Interviewer: The target is the BGL operon antiterminator BglG from Lactococcus.

Target sequence: MSDESNGFKKAKLVSSIINLVKYASMCELNTASIHYNRFLIHVRYFADRFFSNLLIDEADGLYKQMWHLYPIEMGIALRIAEYIMQTYQIKIPESELAYLGVHINRLIQYSSNGTKKGQILEK

Starting minibinder: SLLDFLKKVKKEDPSSESEYAVAFFDIEGKILDHYEELPKEVGEKVEKILNKAQEVLFGINAKKYSKEEKIKVYKKALEELIEVVEENQ

Structure prediction before any mutation:
Amino acid sequence: MSDESNGFKKAKLVSSIINLVKYASMCELNTASIHYNRFLIHVRYFADRFFSNLLIDEADGLYKQMWHLYPIEMGIALRIAEYIMQTYQIKIPESELAYLGVHINRLIQYSSNGTKKGQILEK
Amino acid sequence: SLLDFLKKVKKEDPSSESEYAVAFFDIEGKILDHYEELPKEVGEKVEKILNKAQEVLFGINAKKYSKEEKIKVYKKALEELIEVVEENQ
């Protein structure tokens, strides 16, 4: 597969993920913020692994922990997984869903819409 | 303080790669919340440390590293972050 074909597919996947997060979270994302830039870096890493067939699939309990801590964000990660299954016919491992959920939580927690319920934490 | 949080994570020494991953994402989030308040040089050093670690941990070849190797990367990044923050408090 040529690099130019993969570059276009990666950009499309990244854009689709970002749009899904925007719509599902109901957040207005500030594309100039450092929080958005770091989120974009992590989504690009995911796309790199996805199109190289190198998705992380270690079962380590993180998936269950994320559902307990951040169920709304895991619901958004599942919407991303549904999009990917419909578009690419590929099932996303639980480890990757957990990482997506963490990244979504960090973006939403620090967005202009503030903290979501179940957030927490001592900070 | 950020330094207290970093040292707390080091002291707790999570037992698994996934627990380290969660703690490290919390560290990243805390740093980013205060990023514009950091001296420019400190922010750049912190971002370089994060990028270097995360390229190994989440880059295209992340799957080929063992859990033990990933834990070493987390620990090294944590130690580097503590050093940078200590020098600038």
């Amino acid at each position: 597969m040529s690099d130019e074909s993969n570059g276009f597919k990666k950009a499309k996947l990244v854009s689709s993920i970002i749009n899904l997060v925007k719509y599902a979270s109901m957040c207005e994302l500030n594309t100039a913020s450092i929080h958005y830039n770091r989120f974009l870096i992590h989504v690009r890493y995911f796309a790199d692994r996805f199109f190289s067939n190198l998705l992380i699939d270690e079962a380590d309990g993180l998936y269950k922990q994320m559902w307990h801590l951040y169920p709304i964000e895991m619901g958004i990660a599942l919407r991303i997984a549904e999009y990917i299954m419909q578009t690419y016919q590929i099932k996303i491992p639980e480890s990757e869903l957990a990482y997506l959920g963490v990244h979504i939580n960090r973006l939403i927690q620090y967005s202009s819409n503030g903290t979501k319920k179940g957030q927490i934490l001592e900070k | 303080s950020l330094l207290d949080f970093l040292k707390k994570v080091k002291k707790e020494d999570p037992s698994s790669e996934s627990e380290y991953a969660v703690a490290f994402f919390d560290i990243e989030g805390k740093i980013l919340d205060h990023y514009e308040e950091l001296p420019k040089e400190v922010g750049e050093k912190v971002e370089k440390i994060l990028n270097k670690a995360q390229e190994v941990l989440f880059g295209i070849n992340a799957k080929k590293y063992s859990k033990e190797e990933k834990i070493k990367v987390y620990k090294k990044a944590l130690e580097e972050l503590i050093e940078v923050v200590e020098e600038n408090q």

Every structure here is predicted, and every binding outcome is inferred from those structures, not measured.

Is the effect on affinity of binder Asp26 to Asn with Ile60 to Val positive, negative, or null?

Designer: Positive, by prediction. Position 26 gives up its salt bridge and only grazes target Arg106. The smaller Val60 stays against target Asp48 but leaves target Ser52, while binder Gln54 gains a hydrogen bond to target His42. These contacts don't clearly explain the gain, but both substitutions carry forward.

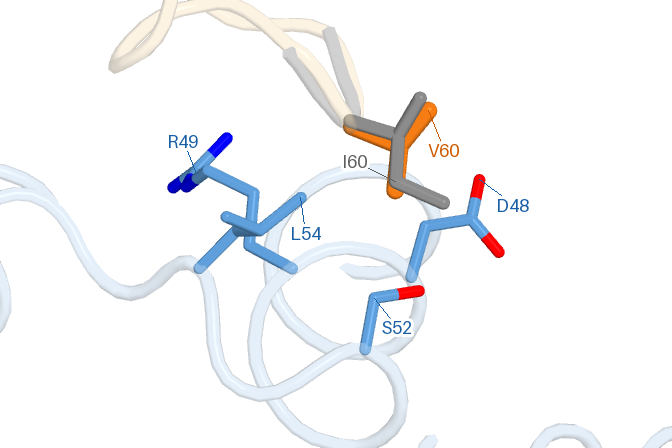
Binder Ile60 to Val, with the old side chain gray, the new one orange, and target Asp48, Arg49, Ser52 and Leu54 blue. In every panel, a dashed line is a polar contact in that particular model; some don't hold up in repeat predictions, and the text doesn't count them.

Interviewer: Predict the consequence of Phe25 to Trp and Glu55 to Gln for target engagement.

Designer: Probably weaker engagement, so neither is kept. Trp25 still meets target Tyr99, Val102 and His103, but the backbone hydrogen bond to target Arg106 goes, and binder Phe58 leaves target Tyr99. The larger ring may crowd this patch. Position 55 only skims target Tyr45 either way.

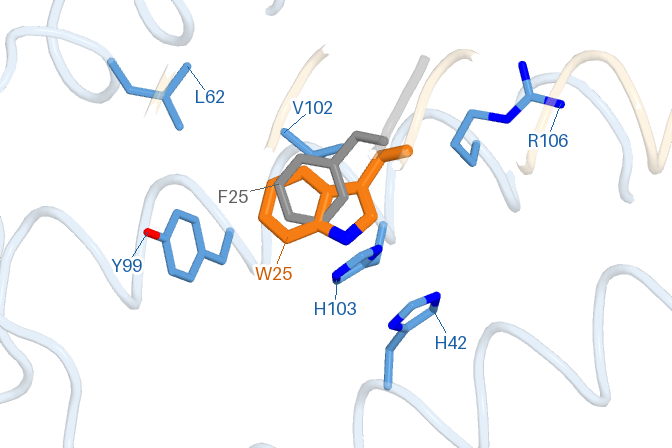
Binder Phe25 to Trp, with target Tyr99, Val102, His103 and Arg106.

Interviewer: What are Asn26 to Glu, Gly29 to Asp and Val60 to Lys likely to do to binding?

Designer: Likely diminish it, the prediction says. Asp29 forms a salt bridge with target Arg106 and Lys60 reaches target Ser52, while Glu26 finds no lasting partner. Lost contacts with target His42, Tyr99 and Ile56 may outweigh those additions. The variant is dropped.

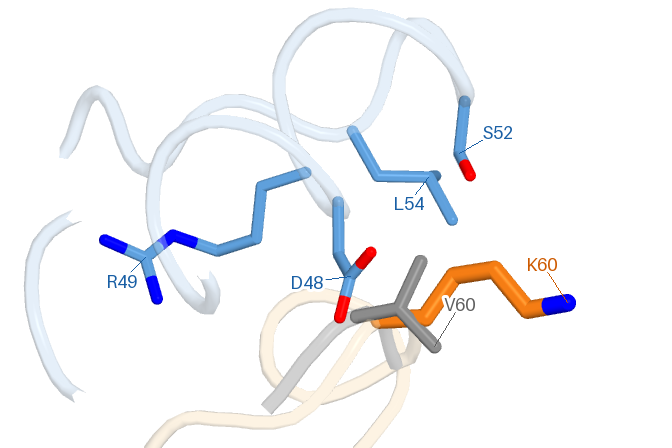
Binder Val60 to Lys, with target Asp48, Arg49 and Ser52.

Interviewer: Is the effect of Phe5 to Leu with Asp13 to Asn positive, negative, or null?

Designer: Null, as modelled. These positions, in the binder's first helix and the following loop, make no steady contact with the target before or after. The best design so far stands.

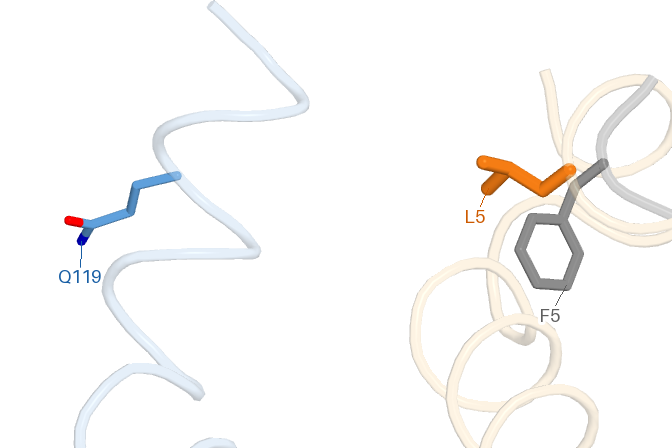
Binder Phe5 to Leu, with target Gln119.

Interviewer: Predict the consequence of Val22 to Ala, Glu28 to Arg and Glu55 to Trp.

Designer: Much weaker predicted engagement, with no reliable placement on the target, so all are discarded. Glu28 pairs with target Arg38 and Arg106 and hydrogen-bonds to target His42, and an arginine would plausibly be repelled there. Trimming Val22, which rests on target Leu62, or adding bulk near target Tyr45 could also contribute.

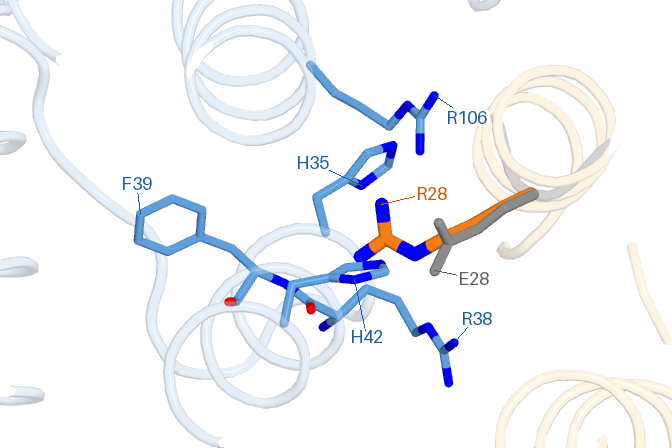
Binder Glu28 to Arg, laid onto the earlier design's pose, with target Arg38, His42 and Arg106.

Interviewer: What's Glu47 to Leu likely to do to binding?

Designer: Likely enhance it, by prediction, and it is kept. In the third helix, Glu47 grazes target Ile34, whereas leucine also brushes target Arg38. Elsewhere, binder Ser18 and Asn26 gain hydrogen bonds to target Asp60 and Arg106. A nonpolar side chain may better suit the neighboring isoleucine, though the direct contacts are light.

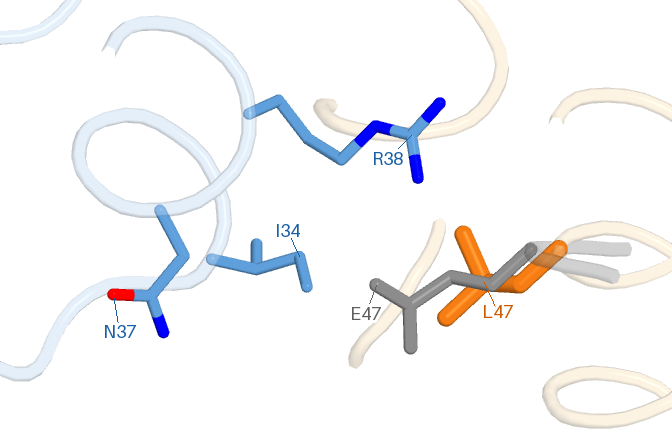
Binder Glu47 to Leu, with target Ile34, Asn37 and Arg38.

Interviewer: Are Phe25 to Leu, Gly29 to Ala and Leu32 to Ala together positive, negative, or null?

Designer: Positive for predicted affinity. All lie in the second helix. Leu25 keeps target Val102 and His103 but releases target Tyr99 and His42, and binder Phe58 now meets that histidine. Ala29 adds contact with target Arg106, while Ala32 retains only target His35. Alanine also favors a helix more than glycine does, which may help. The three carry forward with shared credit.

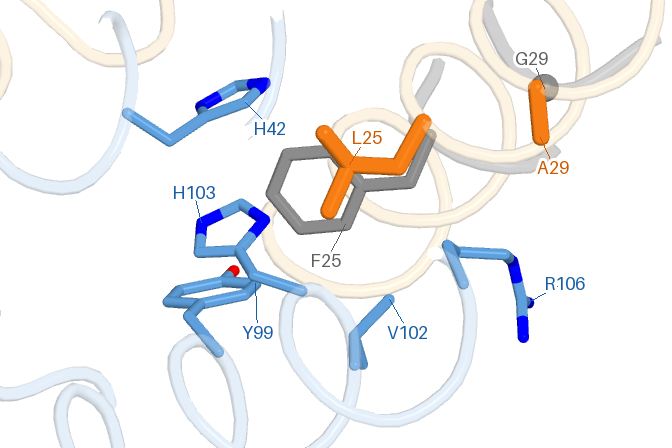
Binder Phe25 to Leu and Gly29 to Ala, with target Val102, His103 and Arg106.

Interviewer: Predict how Leu25 to Pro with Phe58 to Leu affects engagement.

Designer: It is expected to weaken, so both are rejected. Pro25 keeps the same partners, but proline tends to distort a helix. Leu58 holds target Tyr99 and Arg49 yet loses the ring's contact with target His42. Either change could be responsible.

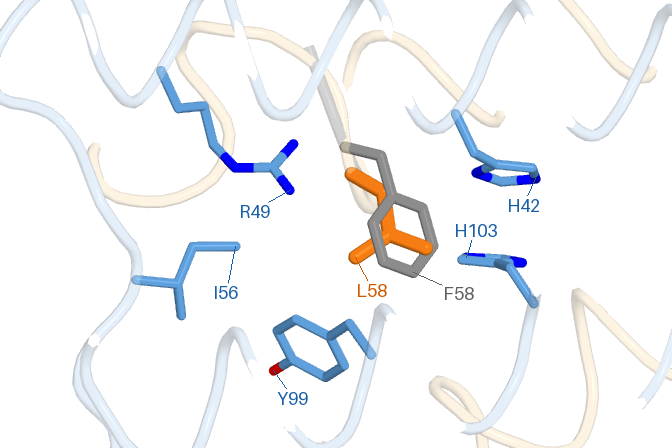
Binder Phe58 to Leu, with target His42, Arg49 and Tyr99.

Interviewer: What are Asp33 to Asn and Phe58 to Tyr likely to do?

Designer: Likely diminish binding, as computed, and neither stays. Asn33 preserves the hydrogen bond to target His35, and Tyr58 preserves phenylalanine's partners. Only binder Ser18's contact with target Leu62 disappears, so the contacts explain little.

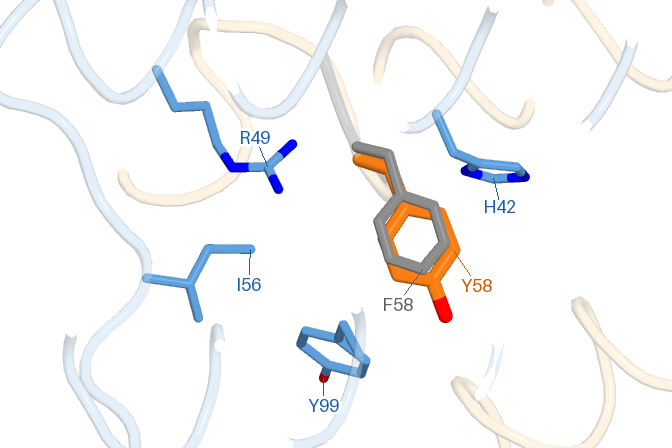
Binder Phe58 to Tyr, with target His42, Arg49 and Tyr99.

Interviewer: Are Asp33 to Ser, Leu50 to Trp and Lys64 to Met positive, negative, or null for affinity?

Designer: Negative, in the prediction. Position 33 trades its hydrogen bond to target His35 for contact with target Tyr110, and Met64 draws back from target Leu54. Trp50 still only skims target Arg38, so its bulk seems to offer no compensation. The variant is set aside.

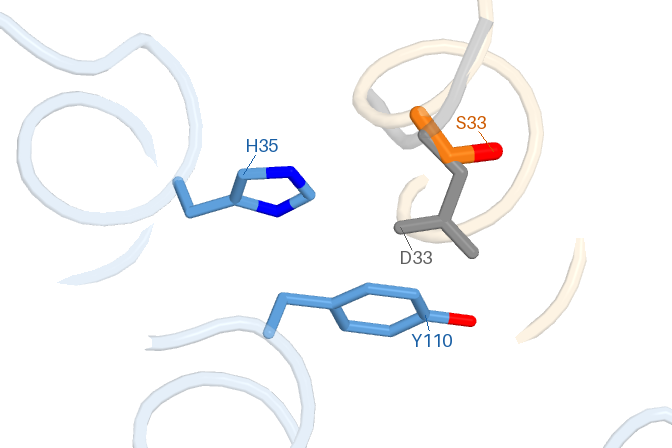
Binder Asp33 to Ser, with target His35 and Tyr110.

Interviewer: Predict the consequence of Asp33 to Gln, Phe58 to Tyr and Ala62 to Gln.

Designer: Weaker engagement is predicted, so none is adopted. Gln33 also loses the bond to target His35. Tyr58 swaps target Tyr99 for target Tyr45, perhaps to accommodate its hydroxyl, and Gln62 only brushes target Leu54 and Ile56.

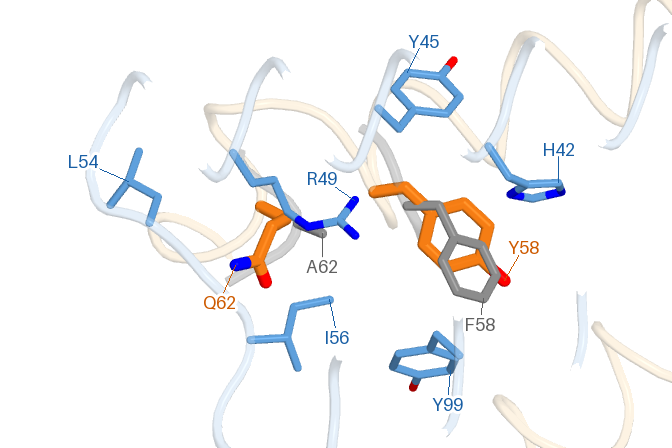
Binder Phe58 to Tyr and Ala62 to Gln, with target His42, Tyr45, Ile56 and Tyr99.

Interviewer: What's Gln54 to Ile likely to do to binding?

Designer: Likely nothing, by prediction. Isoleucine cannot make glutamine's hydrogen bonds to target Arg38 and His42, but it still lies against target His42 and Tyr45. Nonpolar packing may make up for the lost bonds. Gln54 stays.

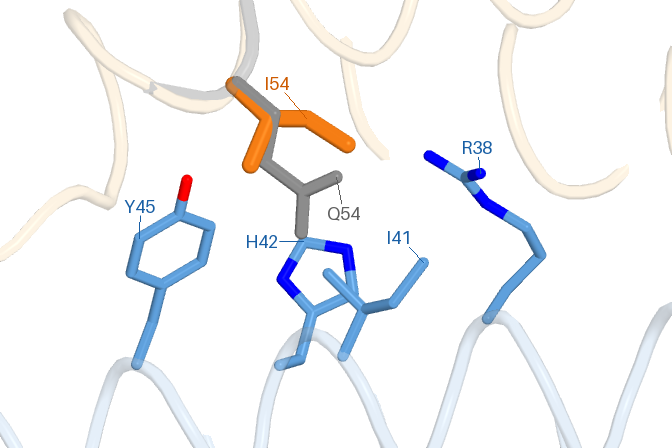
Binder Gln54 to Ile, with target Arg38, His42 and Tyr45.

Interviewer: Is the effect of Glu17 to Arg, Ala21 to Leu and Tyr35 to Asp positive, negative, or null?

Designer: Negative, as modelled, so they are dropped. Arg17 removes a like charge near target Glu58 but finds no partner, and Leu21 stays on target Tyr99. Asp35 puts a charge where a ring covers the hydrophobic target Ile34, a plausible cost. Binder Ser18 also loses target Asp60 and Leu62.

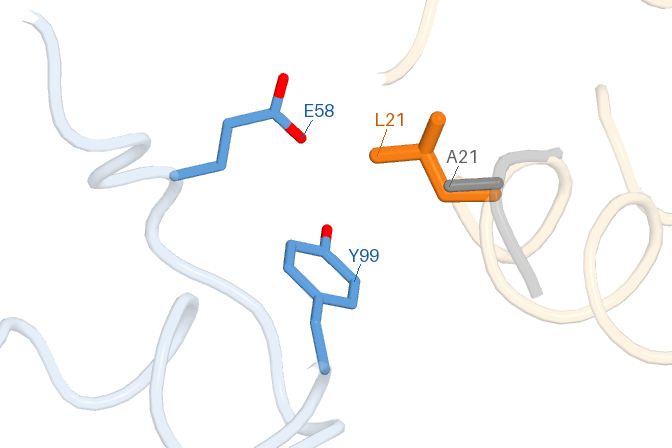
Binder Ala21 to Leu, with target Glu58 and Tyr99.

Interviewer: Predict the consequence of Lys67 to Phe for engagement.

Designer: Probably no change. In the predicted structures, neither side chain at this fourth-helix position settles against the target, so the ring has nothing to grip. Lys67 remains.

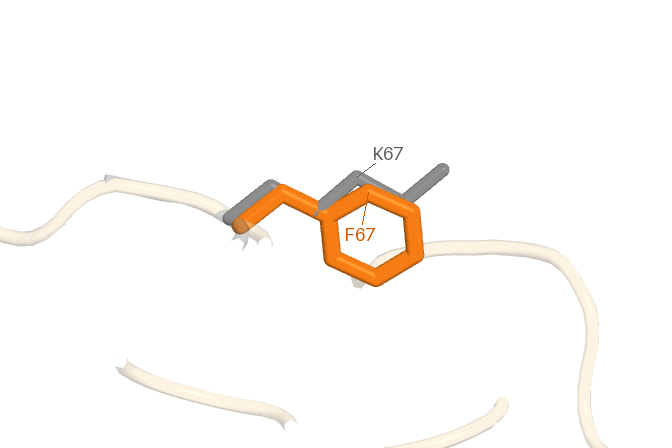
Binder Lys67 to Phe, with no target residue near enough to draw.

Interviewer: What are Leu47 to Met, Phe58 to Asn and Lys63 to His likely to do?

Designer: Diminish predicted binding sharply, and all are rejected. Met47 and His63 keep their contacts with target Ile34 and Leu54. Asn58 retains the backbone hydrogen bond to target Arg49 but loses target His42 and Tyr99, and binder Gln54 loses its hydrogen bonds. Replacing the aromatic ring with a small polar group is the likeliest cause, though it isn't isolated.

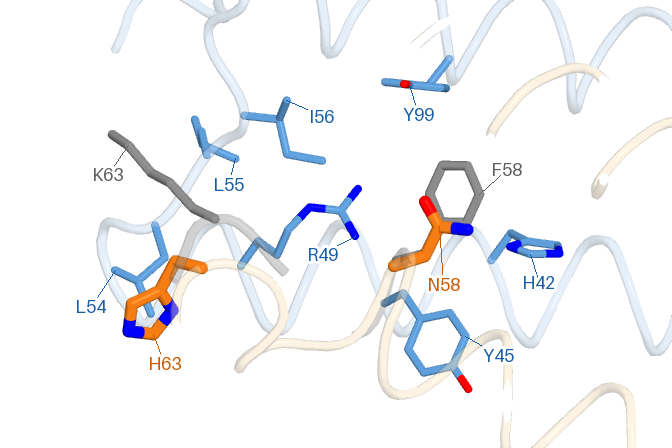
Binder Phe58 to Asn and Lys63 to His, with target His42, Arg49, Leu54 and Tyr99.

Interviewer: Is Leu57 to Trp with Glu87 to Ala positive, negative, or null?

Designer: Null for computed affinity. Tryptophan only grazes target Ile56, as leucine does, and position 87 has no lasting contact in either form. The best design so far is unchanged.

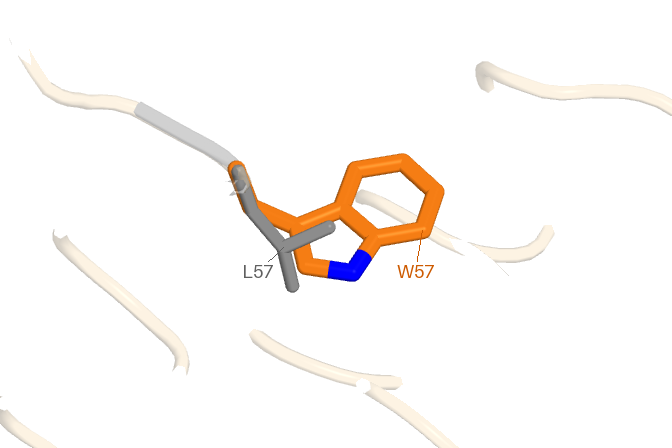
Binder Leu57 to Trp, with no target residue near enough to draw.

Interviewer: Predict the consequence of Tyr35 to Asp with Phe58 to Tyr.

Designer: Far weaker engagement is expected, so neither is kept. Asp35 still touches target Ile34, but binder Leu47 no longer does. Tyr58 loses target Tyr99, and binder Asn51 and Gln54 lose hydrogen bonds to target Arg38 and His42, respectively. Disturbing two separate patches may loosen the third helix's fit between them.

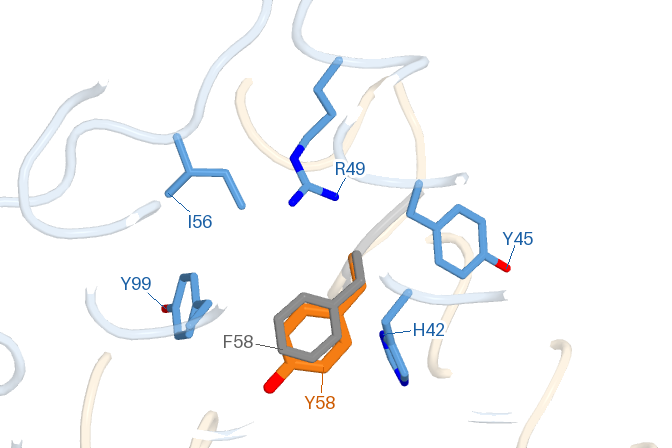
Binder Phe58 to Tyr, with target His42, Tyr45, Arg49 and Tyr99.

Interviewer: What's Lys8 to Glu likely to do to binding?

Designer: Likely nothing, the prediction says. This first-helix position has no steady partner on the target with either charge. Binder Ala62 gains contact with target Ile56, to no evident benefit, and Lys8 stays.

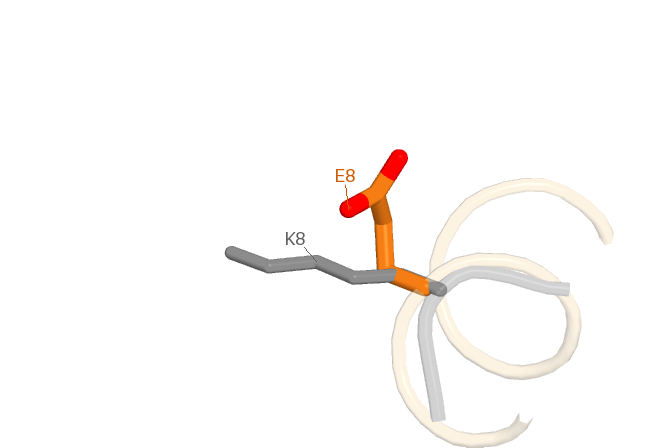
Binder Lys8 to Glu, with no target residue near enough to draw.

Interviewer: Which design comes out best overall?

Designer: The one combining Phe25 to Leu, Asp26 to Asn, Gly29 to Ala, Leu32 to Ala, Glu47 to Leu and Ile60 to Val. It is predicted to bind far better than the start, with a confidently modelled interface.

Its sequence: SLLDFLKKVKKEDPSSESEYAVAFLNIEAKIADHYEELPKEVGEKVLKILNKAQEVLFGVNAKKYSKEEKIKVYKKALEELIEVVEENQ

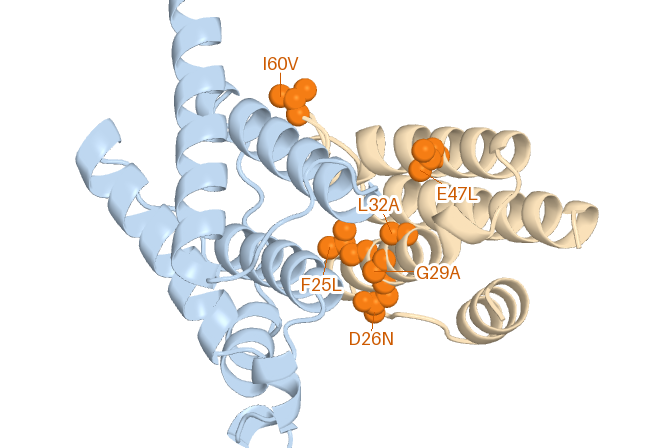
The whole final complex, with the target pale blue, the binder pale orange and side chains that differ from the start as orange spheres.

Interviewer: What does this target want from a binder?

Designer: The predictions favor phenylalanine at binder position 58, against target His42 and Tyr99, and an acidic Glu28 facing target Arg38 and His42. Nearby, binder Asn51 and Gln54 supply hydrogen bonds, although isoleucine does about as well at 54.

Along the second helix, they favor modest side chains: Leu25 on target Val102 and His103, Asn26 and Ala29 beside target Arg106, and Ala32 and Asp33 at target His35. Target Ile34 appears to prefer hydrophobic company from binder Tyr35 and Leu47, and binder Val60 rests on target Asp48. Only the gain from Leu47 is isolated, so the other preferences are inferred from combinations.

The predictions disfavor variants that replace Phe58 with Leu, Tyr or Asn, reverse the charge at 28, replace Asp33, or put Asp at 35 or Trp or Pro at 25. An extra salt bridge is no guarantee of improvement, and substitutions away from the interface leave predicted binding about the same.